Q: The target is acyl carrier protein: MNNTLESATDTLDRVNEIVLEQVPDLAVRIGPADRFSQDLGIDSLTFVDILVKVEKNFDIEIDDDELASVQTVQDILDLIARKQ

The starting nanobody, numbered sequentially along its chain, is: QVQLQESGGGLVQPGGSLRLSCAASGSDVRIFRMGWYRQVPGKERELVATINYRGKTEFADSARGRFTISRGNAKNTVYLQMNNLKPEDTAVYYCWSRRVWPIPIETWGQGTQVTVSS

Folding the sequences together gives this model.
Amino acid sequence: MNNTLESATDTLDRVNEIVLEQVPDLAVRIGPADRFSQDLGIDSLTFVDILVKVEKNFDIEIDDDELASVQTVQDILDLIARKQ
Amino acid sequence: QVQLQESGGGLVQPGGSLRLSCAASGSDVRIFRMGWYRQVPGKERELVATINYRGKTEFADSARGRFTISRGNAKNTVYLQMNNLKPEDTAVYYCWSRRVWPIPIETWGQGTQVTVSS
């Protein structure tokens, strides 16, 4: 009903779009439990690029200490929810 | 692994200036927060200034307004410009870096002595 309300599914889709823009050859379906490093094979340089685009897309700032806890796609979704 | 090399320390009179440099090598440090801590003998290391990968800075109250911090073009070098130095700024200054992802790693330089005295 309220198309202006953002759901967890919509946020996941937006994050996955950002990831695929940076890693267009990624052949796996991206789910919330996927780990950026171990499952998706994303290195630290690519992760920084993804992070910057997430911050811009969602108009948030992510602190260095908050990044230390990010392992999975769900961790990014949780960060976004806390900062909006 | 990251290695940090400081330079620029020395003896300066009160009111003077020094510029510290720190070069990082060994791995890609673009995602690292980098900066400077200092230590007076018998006390804990304390923050002076840091700068993150986006150029956002943080300063200790004692440094704010007198010190500036910047990164070089390749972001593997950090500079601390220290102006209007005071005797209480006398300490060993350590370059510091922290990679936060995928696994948090802190790295410290060997330290460079800054002495402010007449």

A: All structures and binding outcomes here are predictions from modelled complexes, not measurements.

Q: What happens with the binder's isoleucine in place of both Asp28 and Val29 in CDR1, and leucine in place of Ile103 in CDR3?

A: Predicted binding is essentially unchanged, so the starting design stays. Contact with the target's Leu45 passes from binder position 28 to 29, which may simply be an even trade. Position 103 has no stable target contact either way.

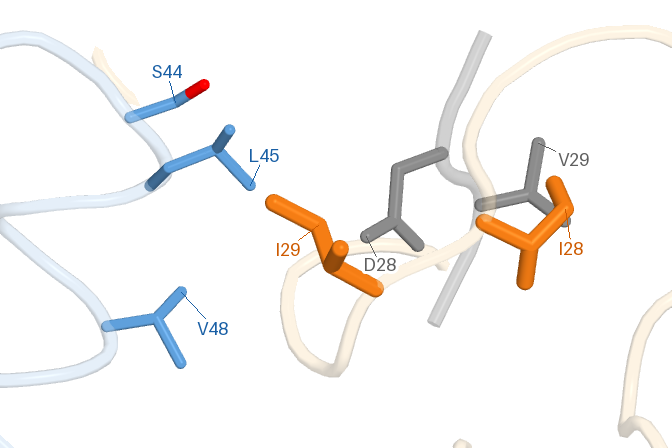
Isoleucine in place of Asp28 and Val29, with old side chains gray, new ones orange, and target Ser44, Leu45 and Val48 blue. Dashes in these pictures mark polar contacts in a single prediction; some don't hold up in repeat predictions, and the text doesn't count them.

Q: What about tyrosine in place of Phe32 in CDR1, with serine in place of Arg54 and aspartate in place of Glu58 in CDR2?

A: This variant ranks higher and becomes the best design so far. Arg54 forms salt bridges with the target's Glu55 and Glu61, whereas serine only grazes Glu55. Positions 32 and 58 make no lasting contact before or after. Elsewhere, the binder's Ile31 gains packing against target Leu45, and its Trp101 gains a backbone hydrogen bond to target Ser44. A better fit may outweigh the lost salt bridges, but no single change can take the credit.

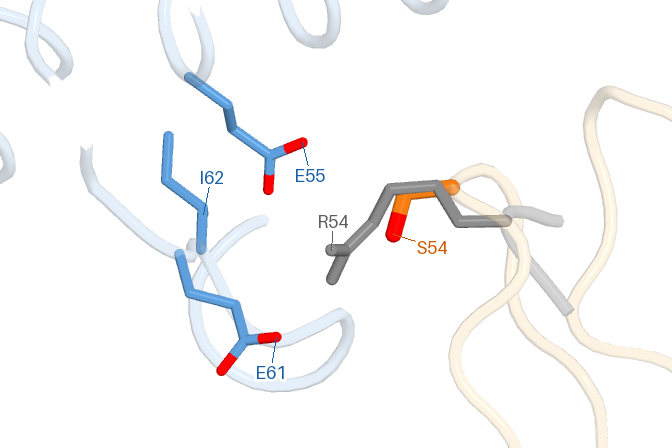
Serine in place of Arg54, with target Glu55, Glu61 and Ile62.

Q: And alanine in place of Ile103 with serine in place of Pro104, both in CDR3?

A: Predicted binding is greatly improved, and both changes carry forward. Neither position holds a target contact in either design. The binder actually loses packing, from Tyr53 and Val100 to target Leu67 and from Trp101 to target Val70, so the contacts don't explain the gain. Removing a bulky side chain and a rigid proline might let the loop settle differently.

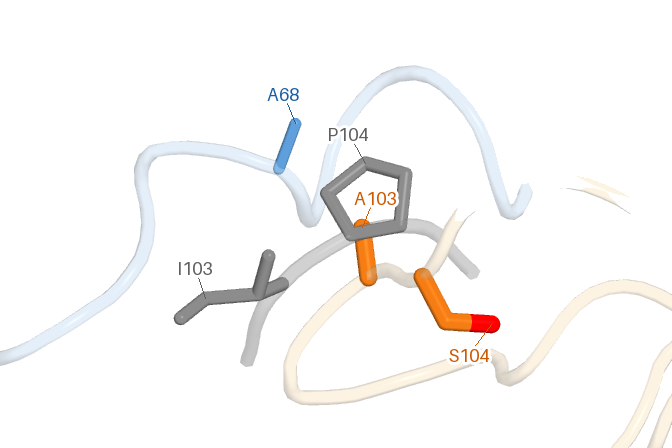
Alanine in place of Ile103 and serine in place of Pro104, with target Ala68.

Q: How does tyrosine in place of Asn52 in CDR2 fare?

A: It comes out ahead and joins the best design so far. Asparagine lightly touches the target's Asp64, while tyrosine brushes both Asp63 and Asp64. The larger side chain may cover this acidic patch better, though such faint contacts are thin evidence.

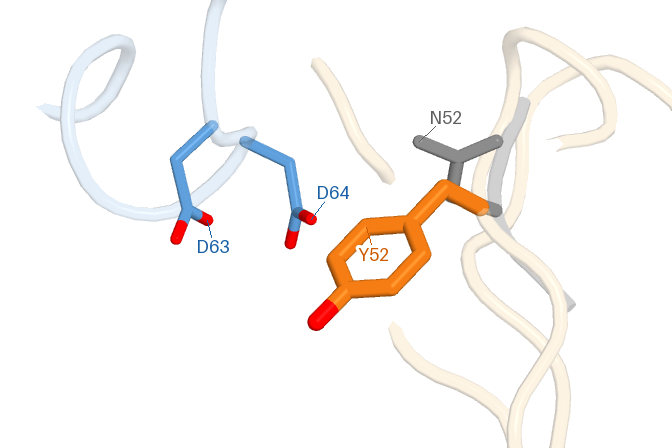
Tyrosine in place of Asn52, with target Asp63 and Asp64.

Q: What does phenylalanine in place of Arg99 in CDR3 do?

A: It ranks far lower and is dropped. Arg99 only skims the target's Ser44, yet the variant has no reliable modelled placement. That small contact doesn't explain the loss. Arginine's positive charge may suit this acidic target, or the residue may support the loop's shape.

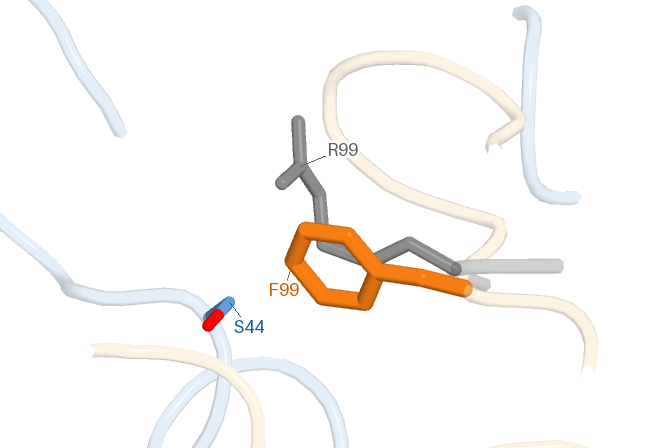
Phenylalanine in place of Arg99, with target Ser44.

Q: Suppose the binder has threonine in place of Ile31, lysine in place of Tyr53 and leucine in place of Val100, one in each CDR?

A: Predicted binding is sharply reduced, and none is kept. In the best design so far, Ile31 rests on the target's Ser44, Leu45 and Val48, and Val100 on its Val48 and Asp64. Tyr53 lies against target Val48, Leu51, Val52 and Glu55, hydrogen bonding to Glu55 and the Ile62 backbone. The variant's placement is uncertain. Polar threonine and charged lysine plausibly suit this largely hydrophobic helix face poorly, but the three effects can't be separated.

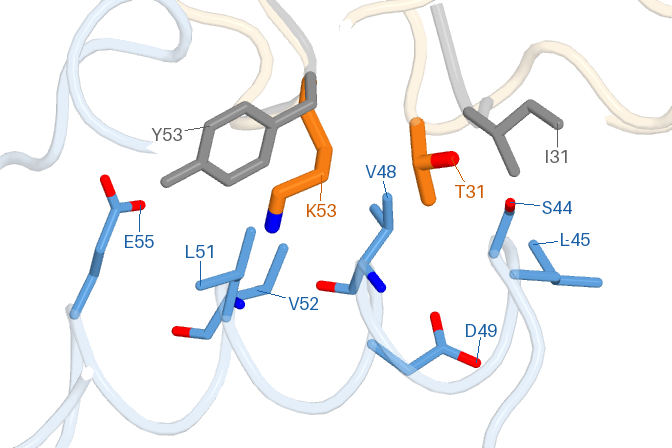
Lysine in place of Tyr53 and threonine in place of Ile31, with target Leu45, Val48, Leu51 and Glu55.

Q: What about tryptophan in place of Tyr53 alone?

A: That variant falls far behind in the prediction. Tryptophan still meets the target's Val48, Leu51 and Val52, and also lies against Ile62 and Leu67, but both of tyrosine's hydrogen bonds disappear. The binder's Arg98 loses its salt bridges to target Asp64 and Asp65, and its Val100 leaves target Val48 for Leu67 and Ala68. The bigger ring seems to buy hydrophobic contact at the cost of polar bonds.

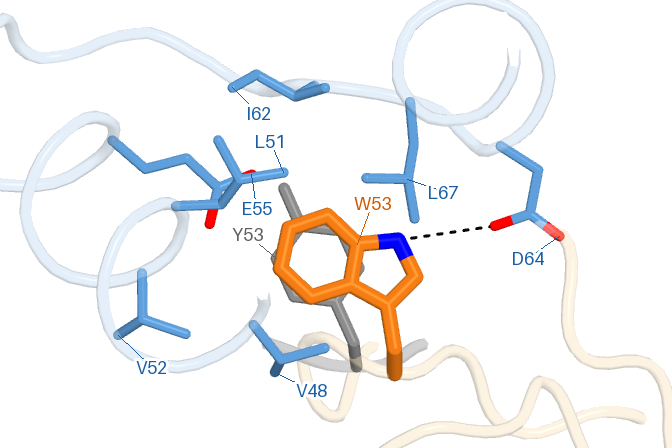
Tryptophan in place of Tyr53, with target Val48, Leu51, Val52, Glu55, Ile62 and Leu67.

Q: How about proline in place of Arg33 in CDR1, glycine in place of Ser54 in CDR2 and serine in place of Pro102 in CDR3?

A: Together they underperform badly in silico. Arg33 packs against the target's Asp64 and forms a salt bridge with it, while Ser54 and Pro102 only graze target Glu55 and Ser44, respectively. No dependable complex emerges for the variant. Proline cannot supply that salt bridge, and exchanging prolines and glycines alters backbone flexibility, so either effect could contribute.

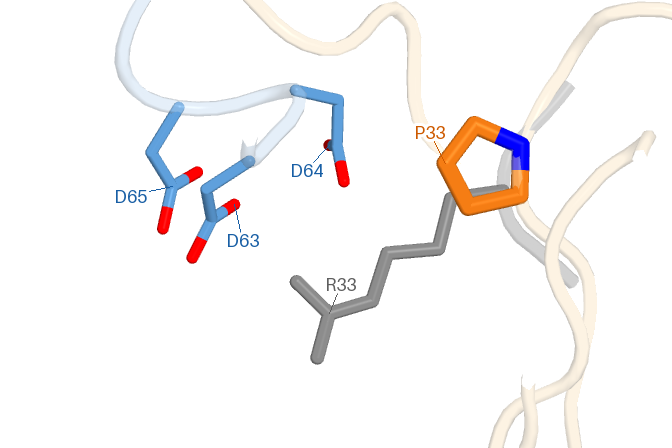
Proline in place of Arg33, with target Asp63, Asp64 and Asp65.

Q: And glycine in place of Arg30 in CDR1, leucine in place of Tyr53 in CDR2 and tyrosine in place of Arg98 in CDR3?

A: This combination ranks much lower. The changes remove the side chain that rests on target Leu45, the hydroxyl of binder Tyr53, and the charge that pairs with target Asp64 and Asp65. Any of these might matter, and the modelled complex is too uncertain to show what replaces them.

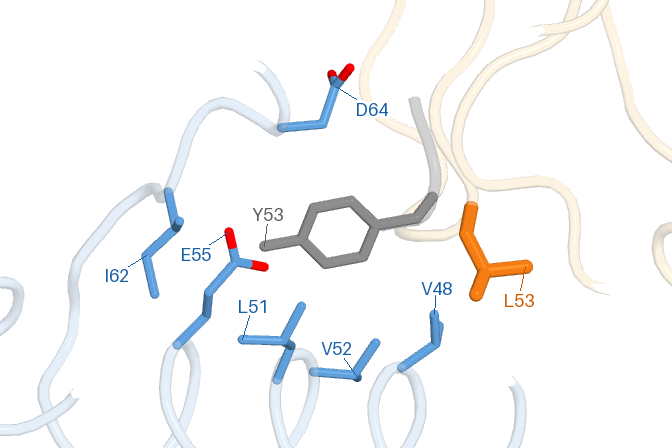
Leucine in place of Tyr53, with target Val48, Leu51, Val52 and Glu55.

Q: What if the only change is isoleucine in place of Arg30?

A: Predicted binding is greatly reduced. Arg30 leans on the target's Leu45, which might seem a natural partner for isoleucine, yet the variant finds no convincing position. Arginine's long, flexible chain or its charge may matter more here than hydrophobicity.

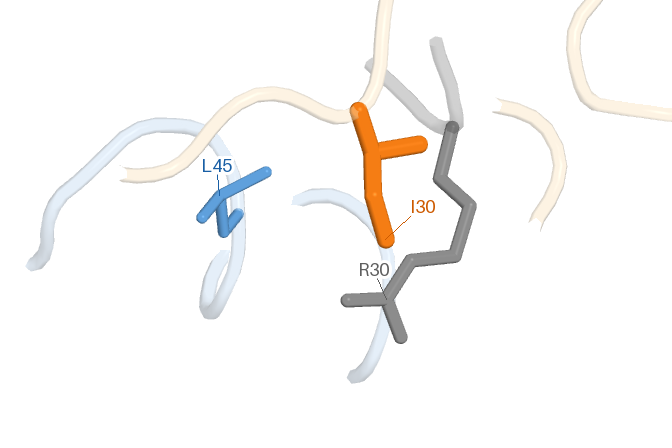
Isoleucine in place of Arg30, with target Leu45.

Q: And tyrosine in place of Arg98 by itself?

A: It comes out far behind, so this change is damaging even alone. Arg98 pairs with the target's Asp64 and Asp65, and neutral tyrosine cannot form those salt bridges. Their loss is a likely cause, although the variant's own contacts are unresolved.

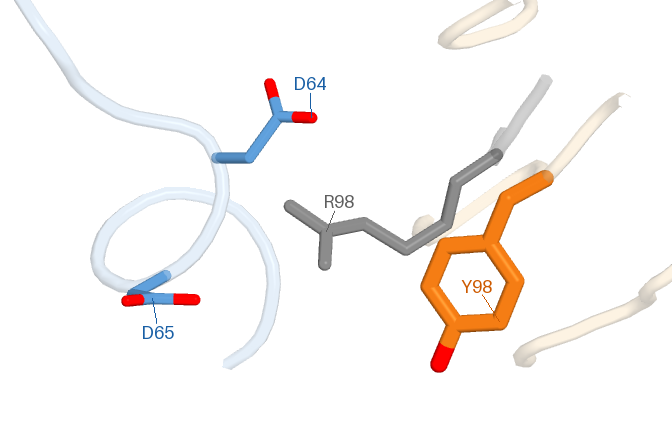
Tyrosine in place of Arg98, with target Asp64 and Asp65.

Q: What comes of histidine in place of Tyr52 in CDR2 with valine in place of Trp101 in CDR3?

A: The pair ranks far below the best design so far. Trp101 spreads across the target's Phe36, Ser37, Ser44 and Phe47 and hydrogen bonds to the Val70 backbone. Valine retains only the Phe47 packing and the backbone hydrogen bond to Ser44. New hydrogen bonds from binder His52 to target Asp64 and binder Arg99 to target Ser44 don't rescue the variant. Losing the broad indole ring probably hurts, though that change isn't isolated.

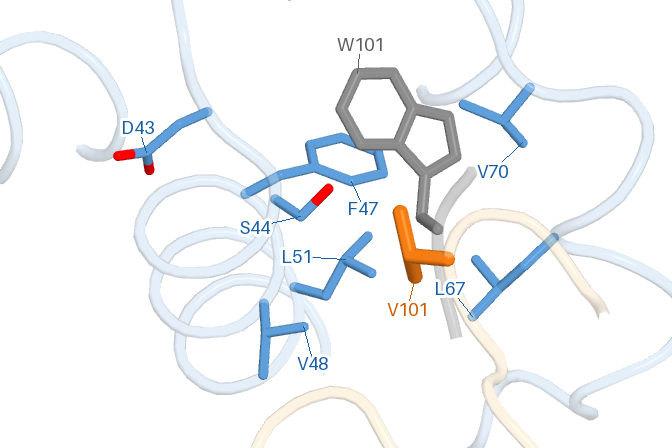
Valine in place of Trp101, with target Ser44, Phe47 and Val70.

Q: How does the binder do with threonine in place of Asp28, valine in place of Tyr53 and isoleucine in place of Arg98?

A: It underperforms by a wide margin in silico. Asp28 has only a glancing contact with target Leu45, so the other changes look more consequential. Valine lacks tyrosine's reach and hydroxyl, and isoleucine has no charge for the target's aspartates. With no trustworthy arrangement for the variant, this remains an inference.

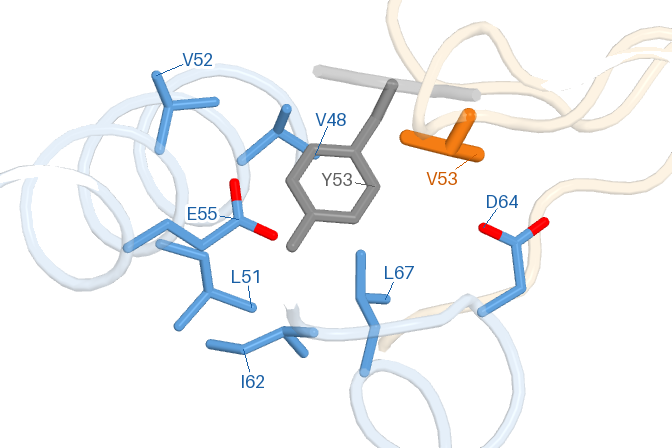
Valine in place of Tyr53, with target Val48, Leu51, Glu55 and Ile62.

Q: What does leucine in place of Tyr53 do on its own?

A: Predicted binding is strongly reduced. Leucine gives up tyrosine's contacts along the target helix from Val48 to Glu55 and the bond to Ile62. Instead it sits against target Asp64 and makes a backbone hydrogen bond to it. The binder's Arg33 gains a salt bridge to target Asp65, but its Arg98 loses the one to Asp64. Hydrophobic character alone appears insufficient to hold position 53 on the helix.

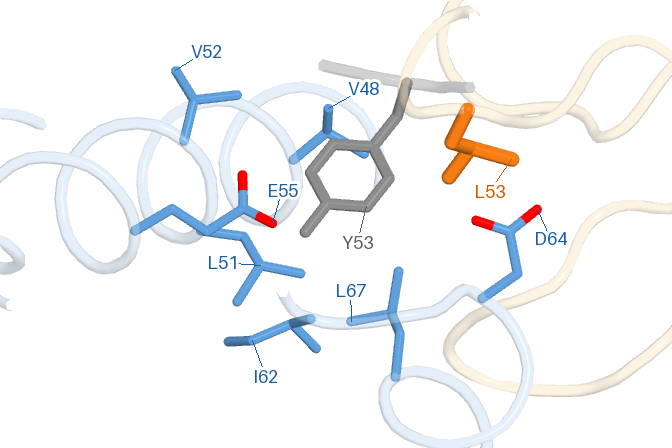
Leucine in place of Tyr53, with target Val48, Glu55, Ile62 and Asp64.

Q: And leucine in place of Tyr53 alongside glycine in place of Asp28 and phenylalanine in place of Tyr52?

A: This also ranks far lower than the best design so far. Asp28 only brushes target Leu45, as Tyr52 does target Asp63 and Asp64, and the new contacts can't be assigned reliably. Leucine at 53 is already costly alone and could account for the result.

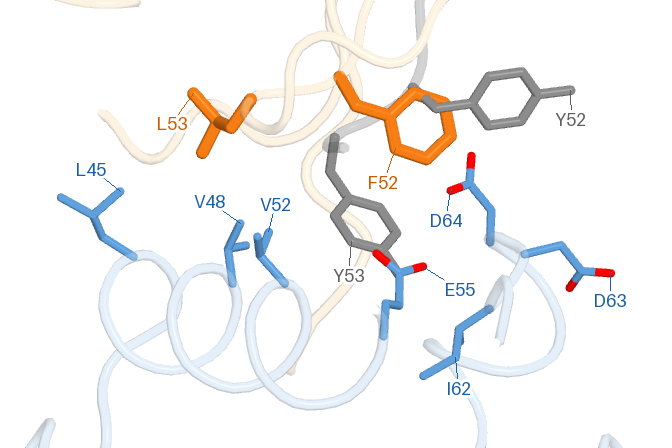
Leucine in place of Tyr53 and phenylalanine in place of Tyr52, with target Val48, Glu55, Asp63 and Asp64.

Q: What about threonine in place of Ile31 and lysine in place of Tyr53, leaving Val100 as it is?

A: The variant lands far behind in the prediction, so keeping Val100 does not rescue the pair. Its position on the target is again unclear. Ile31 and Tyr53 both cover target Val48 and its neighbours, and more polar replacements probably weaken that shared hydrophobic patch.

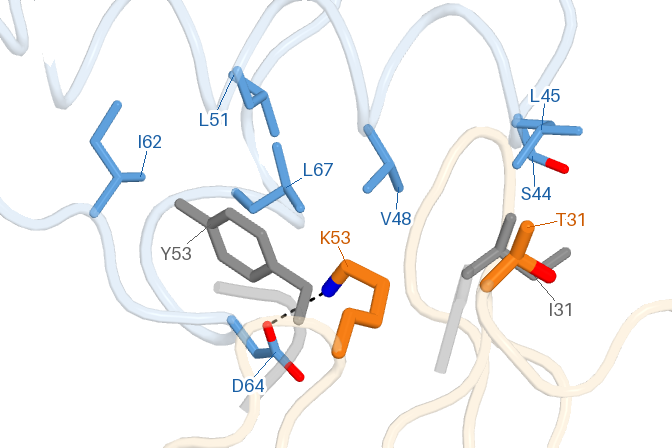
Lysine in place of Tyr53 and threonine in place of Ile31, with target Ser44, Leu45, Val48 and Leu51.

Q: And isoleucine in place of Tyr53 with leucine in place of Trp101?

A: Predicted binding is much reduced, and no well-defined complex results. Both replacements are hydrophobic, but they lack the rings that cover the target around Val48 and Phe47. Their side chains also cannot hydrogen bond to target Glu55, Ile62 or Val70. Both losses may contribute.

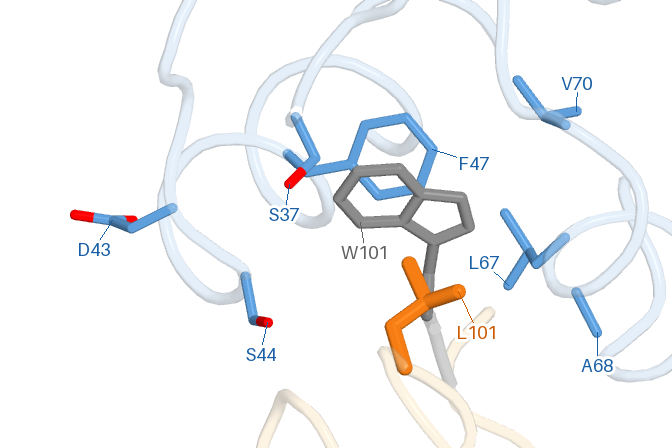
Leucine in place of Trp101, with target Ser37, Ser44, Phe47 and Val70.

Q: Which design is best overall?

A: It carries tyrosine in place of Phe32 and Asn52, serine in place of Arg54 and Pro104, aspartate in place of Glu58 and alanine in place of Ile103. It ranks far higher than the start, and its interface is confidently predicted.

Its sequence is: QVQLQESGGGLVQPGGSLRLSCAASGSDVRIYRMGWYRQVPGKERELVATIYYSGKTDFADSARGRFTISRGNAKNTVYLQMNNLKPEDTAVYYCWSRRVWPASIETWGQGTQVTVSS

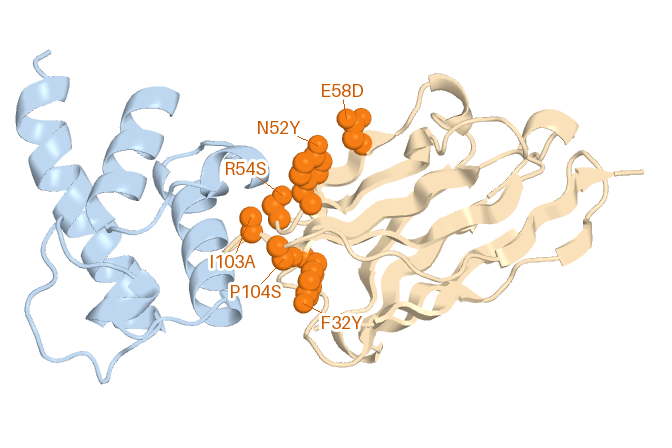
The whole complex, with the target pale blue, the binder pale orange and side chains that differ from the start as orange spheres.

Q: What does this target want from a binder?

A: The predictions favor two aromatic anchors that both pack and hydrogen bond: Tyr53 against the target's Val48, Leu51, Val52 and Glu55, and Trp101 against its Phe36, Ser37, Ser44 and Phe47. The case for Tyr53 is firmer, since Trp101 is never changed alone. The binder's Ile31 and Val100 add hydrophobic packing around target Val48, and its Arg30 covers target Leu45.

They also favor positive side chains facing the acidic patch: binder Arg33 with target Asp64, Arg98 with Asp64 and Asp65, and Lys56 with Glu61. Not every salt bridge is needed, as the variant without Arg54 shows. The predicted gains come from the edges of the interface, including tyrosine at 52 and the small residues at 103 and 104 together.

The predictions argue against exchanging Tyr53 for a larger ring or an aliphatic side chain, probably against shrinking Trp101, and against trading Arg30, Arg98 or Arg99 for hydrophobic or aromatic residues.